# Shaping a nanobody against an MmcQ/YjbR family protein

The target is an MmcQ/YjbR family DNA-binding protein from a Clostridiales bacterium.

Target sequence: MNPQEILDYCLTKPGAYLECPFGPEPICARVEGRIFAQVYPSRGWVTLKCEPVQGIIWREQYPQAVRHGYHCPLVQQPYNNTIHLDGMVENGLLLEMIRHSYNRALASLNRTARARVEKGDTAE

Starting nanobody, numbered sequentially along the chain: EVQLVESGGGLVQAGGSLRLFCAASGFTISGYSMAWLRQAPGKRREWVALIFSSGLAPYADSVKDRFTISRDNAKNTVSLQMNSLKPEDTAIYFCARNASLTSRLWGQGTQVTVSS

Every structure and effect described here is a computational prediction, and none has been confirmed by experiment.

## CDR2 and the target's first helix

What does L50F do to the starting design? It is predicted to be very damaging. The binder's L50, in CDR2, rests against D8 and Y9 of a target helix, and with phenylalanine there the complex can no longer be modelled reliably. A plausible inference is that the larger, rigid ring does not fit where leucine does.

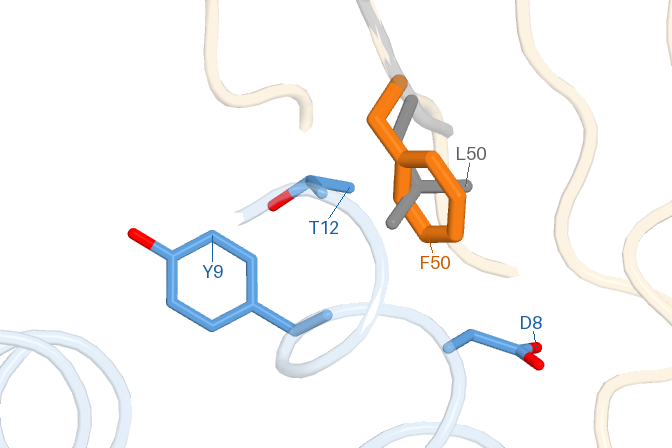
L50F near target D8, Y9 and T12, with the old side chain in gray, the new one in orange and target residues in blue. Dashes in these pictures mark polar contacts in a single prediction; only those that persist from model to model count as bonds in the text.

How does S53R, further along CDR2, fare? This variant is predicted to bind worse. The binder's S53 only grazes target E5, whereas arginine forms a salt bridge with it. The nanobody also shifts, bringing its F52 and P58 against target L95. These gains do not explain the result, though an exposed salt bridge often earns little because both charges must shed water.

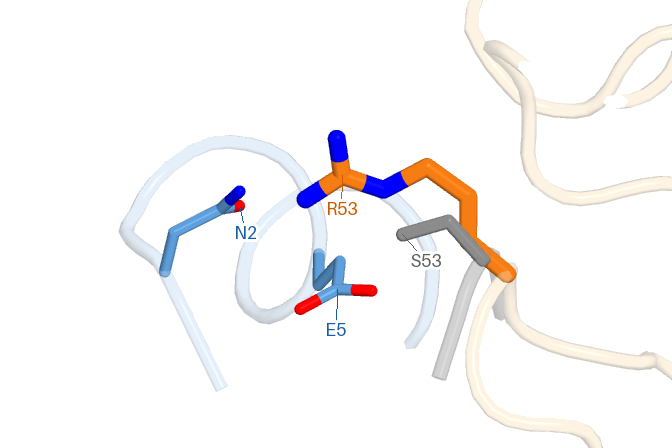
S53R beside target N2 and E5.

## CDR3 and CDR1 around target D8

Does N98S in CDR3 make a difference? It is predicted to be tolerated, with essentially no change in binding. The binder's N98 hardly reaches target D8, while serine sits against it and makes a hydrogen bond. That bond may simply replace one with water, and the starting design remains the running best.

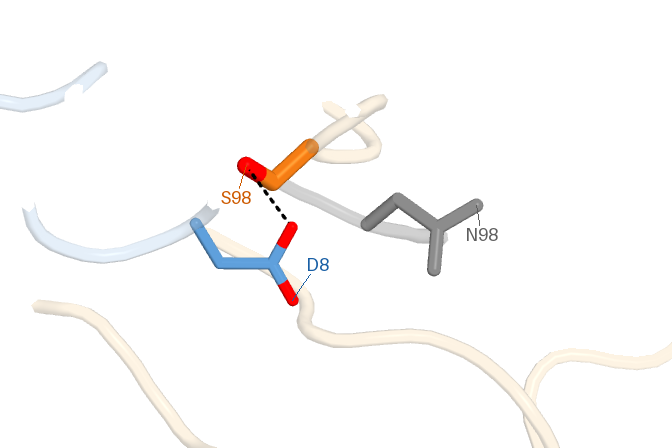
N98S next to target D8.

What about N98M together with S100G? The pair is predicted to be advantageous, and both substitutions carry forward as the new running best. Methionine lies against target D8, which asparagine only brushed. The binder's S100 had a faint contact with target L11, and its replacement glycine hydrogen-bonds to D8 through the backbone. The binder's L50 also gains contact with target T12, and its L101 with target I27. A flexible methionine and a glycine may let CDR3 settle closer to the helix, but neither can be credited alone.

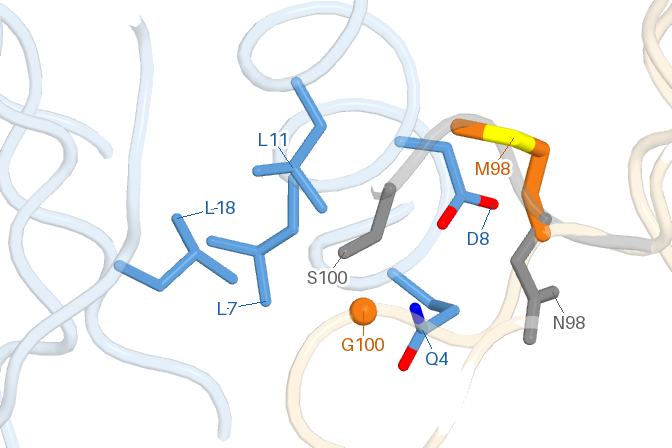
N98M and S100G near target Q4, L7, D8, L11 and L18, with the old binder laid onto the new pose.

What happens with S33D in CDR1 and P58A in CDR2? The variant is predicted to bind far more weakly. The binder's S33 hydrogen-bonds to target D8, and aspartate trades that bond for a negative charge next to another. The binder's P58 sits against target Y9 and L95, which alanine scarcely reaches. The nanobody moves, and its R44 and L50 lose contact with target G120 and T12, respectively. Repulsion and lost packing could both contribute.

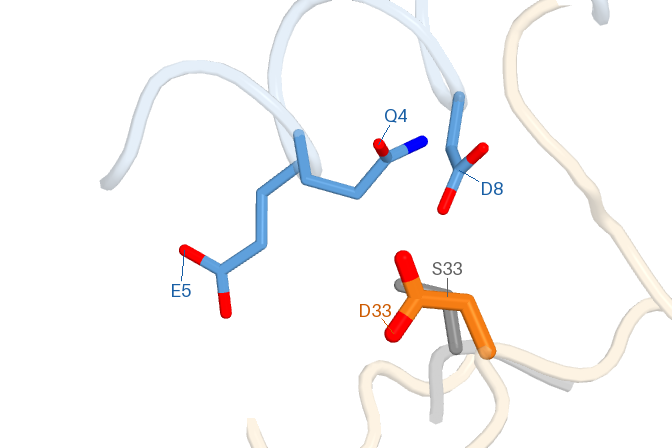
S33D facing target Q4, E5 and D8.

## Positions 56 to 58, with a look at CDR1

How does the design respond to L56Y in CDR2? It is predicted to bind more tightly, and the tyrosine joins M98 and G100 in the running best. The binder's leucine touches target N91, while tyrosine covers both N91 and L95, one turn further along that helix. Covering this hydrophobic leucine with a broad ring probably outweighs the contact that the binder's L50 loses with target T12.

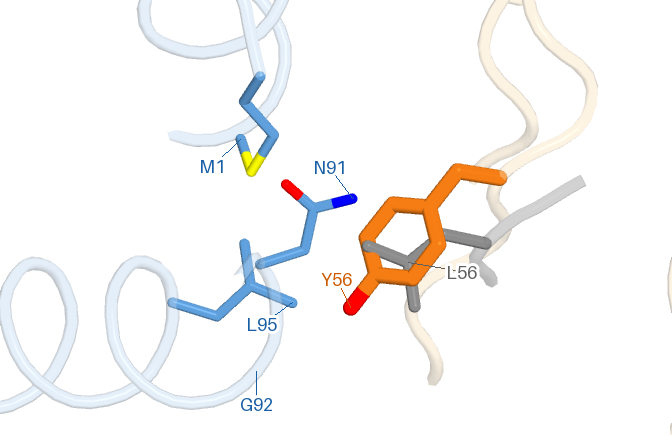
L56Y among target M1, N91, G92 and L95.

What is the effect of P58D on its own? It is predicted to be harmful. Aspartate keeps proline's contacts with target Y9 and L95, adds a hydrogen bond to Y9 and forms a salt bridge with target R99. Elsewhere, the binder's F52 reaches target L95, its S53 hydrogen-bonds to target E5, and its Y56 bonds to the backbone of target G92. The contacts alone would suggest an improvement. The cost may lie in losing proline's backbone rigidity, or in placing a charge against a largely nonpolar patch.

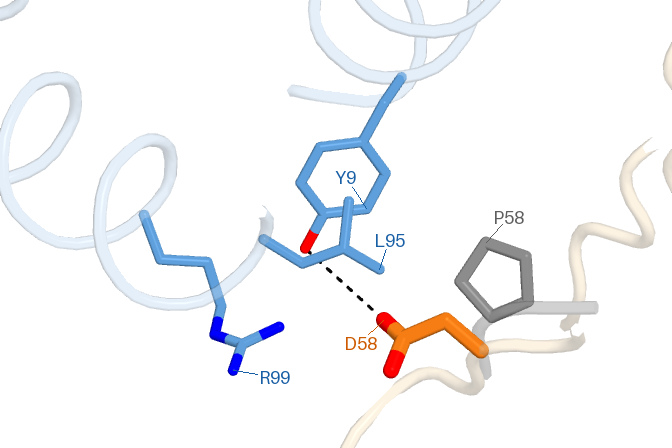
P58D with target Y9, L95 and R99.

And if A57T accompanies P58D? This combination is predicted to bind much worse than the running best. Neither alanine nor threonine at binder position 57 touches the target consistently. D58 now contacts only target L95, without the bonds to Y9 and R99. The binder's F52 gains target Y9 and L95 and its Y56 bonds to the target's G92 backbone, but its R44 leaves target P14. Since the drop exceeds that of P58D alone, threonine seems to add a cost, perhaps because its branched side chain alters the local backbone.

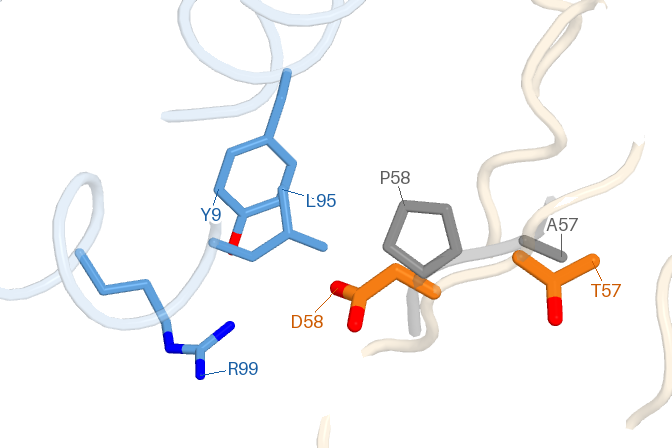
A57T and P58D near target Y9, L95 and R99.

Does G31S in CDR1 matter? It is predicted to be harmless, leaving binding about the same, and it is not carried forward. Neither residue makes a lasting contact with the target. The binder's framework residue R44 picks up target K119 and a hydrogen bond to the backbone of target E118, with no evident benefit.

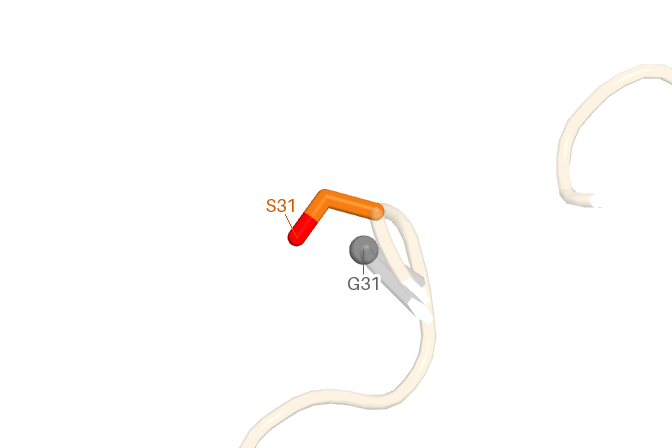
G31S, with no target residue close enough to be drawn.

How does T28S in CDR1 combine with P58D? The variant is predicted to bind more weakly. Binder position 28 stays clear of the target in either form, while D58 again touches target Y9 and L95 and bonds to Y9 and R99. The binder's F52 gains target Y9 and L95 and its S53 bonds to target E5, while its L101 loses target C20. The outcome resembles that of P58D alone, so the aspartate is probably enough to account for it.

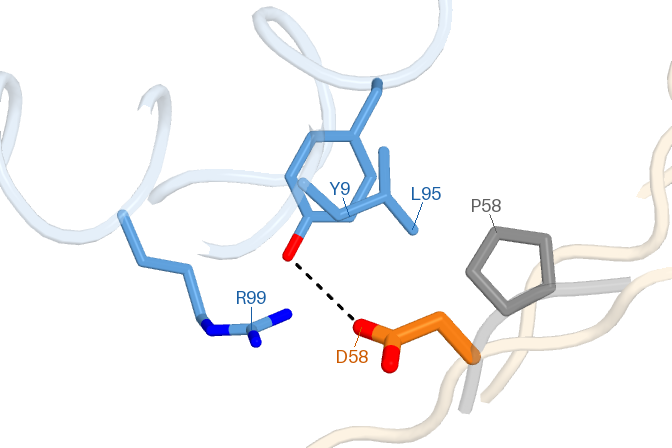
P58D beside target Y9, L95 and R99.

What comes of P58I paired with R104F in CDR3? Together they are predicted to be highly damaging. Isoleucine retains proline's contacts with target Y9 and L95. The binder's R104 only skims target L11 and E124, and phenylalanine settles against L11. However, the binder's Y56 loses target L95, the contact that came with its earlier gain. The blame cannot be divided, but extra hydrophobic bulk at these two positions does not pay.

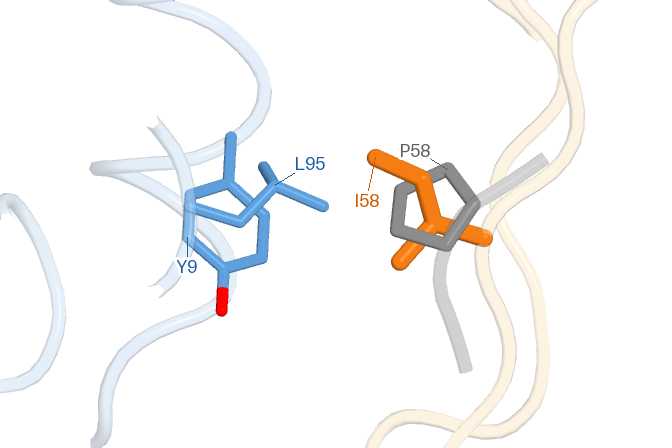
P58I against target Y9 and L95.

## CDR2 near the target's N-terminus, and CDR3 beside L11

What does F52K in CDR2 change? It is predicted to be severely harmful. The binder's F52 lies across target M1 and E5, and with lysine no dependable arrangement of the complex emerges. A positive charge near E5 might look attractive, but the ring probably supplies a broad nonpolar surface that a thin, charged chain cannot.

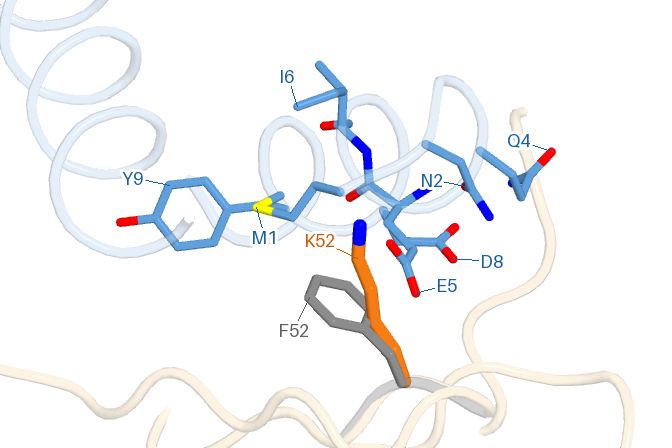
F52K near target M1, E5, D8 and Y9, with the variant laid onto the earlier design's pose.

How do S54G and Y56R fare together? The variant is predicted to bind far worse. The binder's S54 hydrogen-bonds to target E5, and glycine, lacking the hydroxyl, keeps only a marginal contact. Arginine at 56 still meets target N91 but gives up L95. Either loss could matter, and this variant does not separate them.

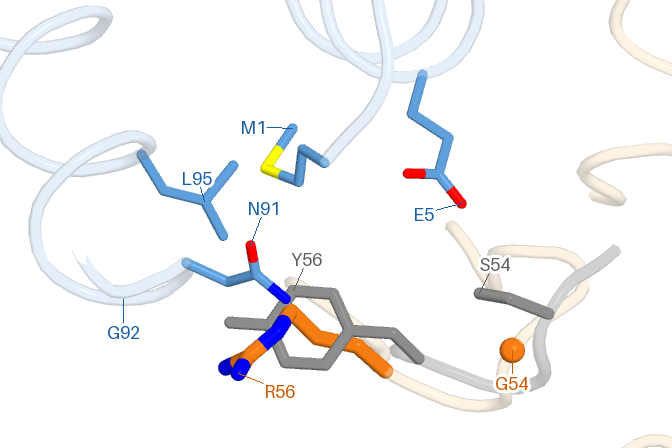
S54G and Y56R near target M1, E5, N91, G92 and L95.

What follows from R104L alone? It is predicted to bind more weakly. Arginine's light contacts with target L11 and E124 disappear, leucine finds no steady partner, and the binder's L101 loses target C20. Arginine may offer a loose attraction to the acidic E124 or help position CDR3, so even a residue at the rim can count.

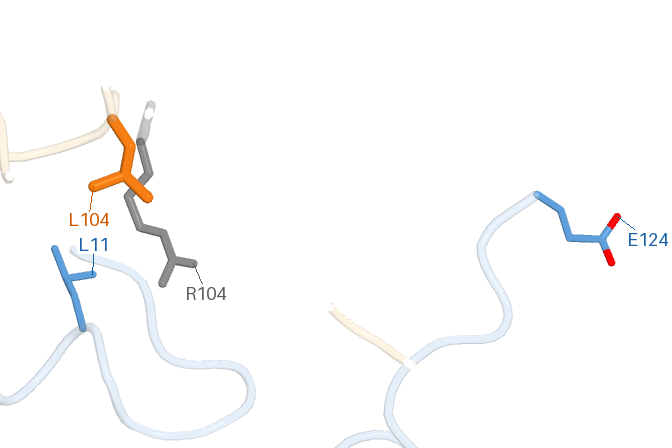
R104L near target L11 and E124.

## The CDR2 surface and the CDR3 tip

What is the result of Y56I with L101V? The pair is predicted to be damaging. Isoleucine at 56 touches target N91 but misses L95. In CDR3, the binder's L101 rests on target L18 and C20, while the shorter valine keeps L18 and exchanges C20 for I27. The binder's G100 makes its backbone hydrogen bond to target D8 again, without offsetting the changes. Both new residues are hydrophobic, which suggests that reach and shape matter at one or both sites.

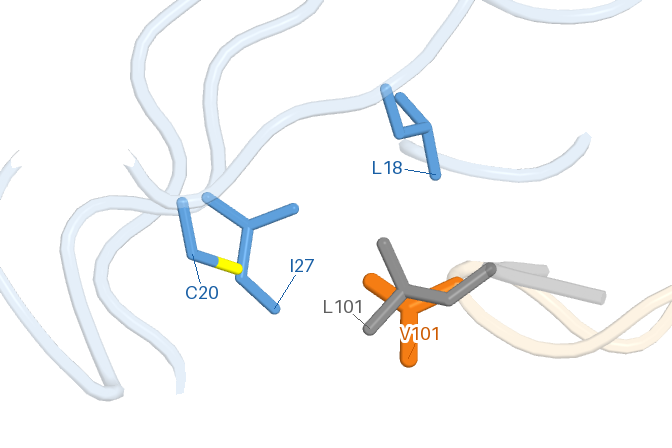
L101V beside target L18, C20 and I27.

Where do Y56S and P58Q leave the design? It is predicted to bind much more weakly. Serine at 56 loses the tyrosine's hold on both target N91 and L95. Glutamine at 58 still contacts target Y9 and L95, but it is polar and flexible where proline is nonpolar and rigid. The missing ring is the more visible loss, although both substitutions may contribute.

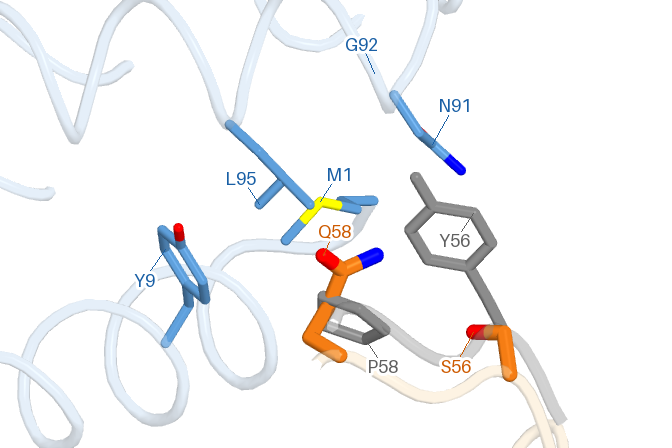
Y56S and P58Q among target M1, Y9, N91, G92 and L95.

What about F52A? This substitution is predicted to be very harmful. Alanine keeps a contact with target E5 but cannot reach M1. The binder's Y56 picks up M1 instead, while its P58 loses target Y9. As both lysine and alanine are so costly at 52, the likely common cause is the loss of the large hydrophobic ring.

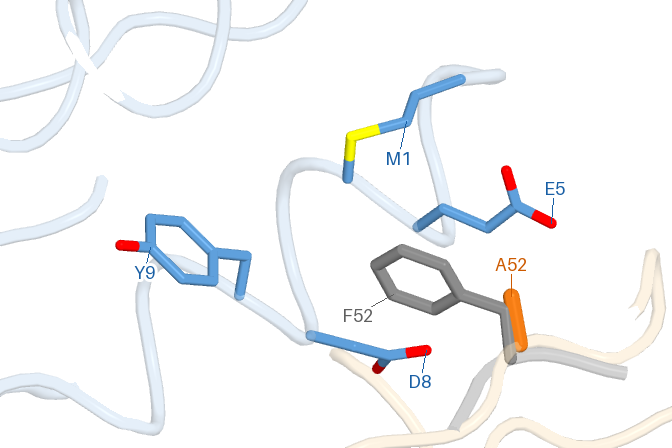
F52A facing target M1, E5, D8 and Y9.

How does L50F behave when combined with S54I? The variant is predicted to bind far worse. In the running best, the binder's L50 lies against target Y9 and its S54 hydrogen-bonds to target E5, but this variant yields no trustworthy model of the complex. Isoleucine cannot make serine's bond. Still, L50F alone had the same effect on the starting design, so little can be concluded about S54I.

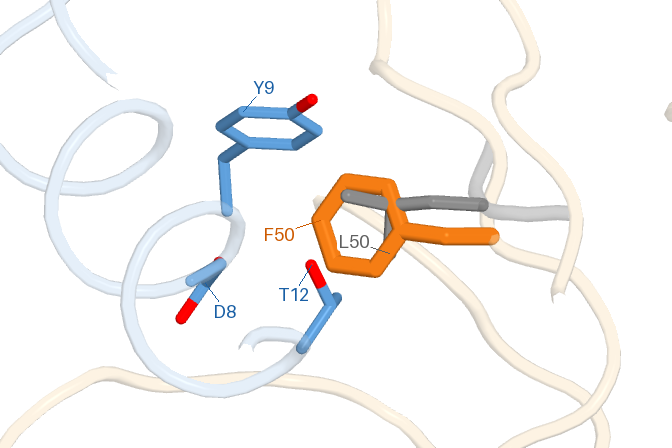
L50F near target D8, Y9 and T12.

What do L101I and R104V do in CDR3? They are predicted to be harmful as a pair. Isoleucine at 101, like valine, keeps target L18 and trades C20 for I27. Valine at 104 loses arginine's faint contacts with target L11 and E124. Replacing that arginine was already costly by itself, so the share due to isoleucine is uncertain.

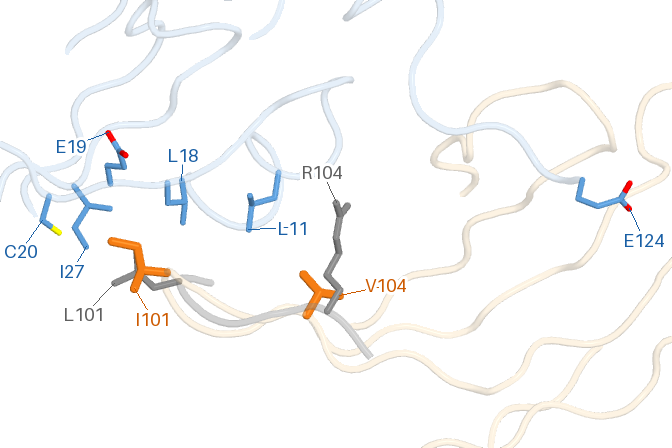
L101I and R104V near target L11, L18, C20, I27 and E124.

## What this target wants from a binder

The best design overall carries L56Y, N98M and S100G. It is predicted to bind far better than the starting nanobody, with a confidently modelled interface.

Its sequence: EVQLVESGGGLVQAGGSLRLFCAASGFTISGYSMAWLRQAPGKRREWVALIFSSGYAPYADSVKDRFTISRDNAKNTVSLQMNSLKPEDTAIYFCARMAGLTSRLWGQGTQVTVSS

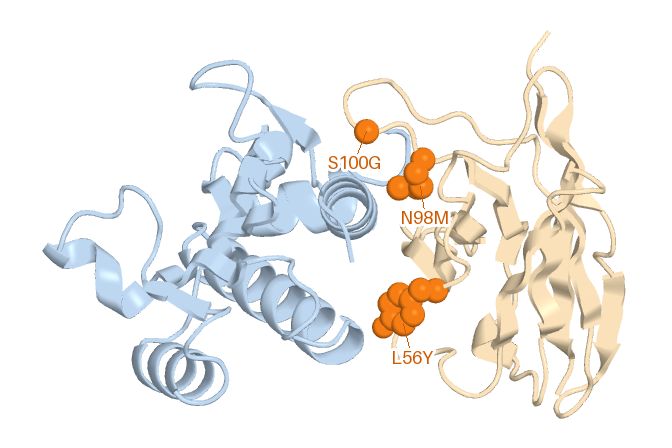
The whole final complex, with the target in pale blue, the binder in pale orange and side chains that differ from the start as orange spheres.

The predictions favor a well-fitted, mostly nonpolar CDR2 surface. Binder position 52 prefers a large ring over target M1 and E5, and position 56 a tyrosine spanning target N91 and L95. Position 50 favors leucine over the bulkier phenylalanine against target Y9. Proline remains the choice at 58, against target Y9 and L95, although only aspartate was tested there alone. From the framework, the binder's W47 covers target Y9 and T12, and its R44 meets target P14.

The target's acidic residues appear to suit small, neutral partners, with binder S33 bonding to D8 and S54 to E5, though neither serine was changed in isolation. In CDR3, the predictions favor M98 against target D8 together with G100, and keeping R104 at the rim. L101, on target L18 and C20, is also worth keeping, on weaker evidence.

The changes to avoid are extra bulk at binder position 50, loss of the rings at 52 and 56, replacement of P58 or R104, and probably a negative charge facing target D8. New salt bridges deserve caution too, since those made to target E5 and R99 both come with weaker predicted binding.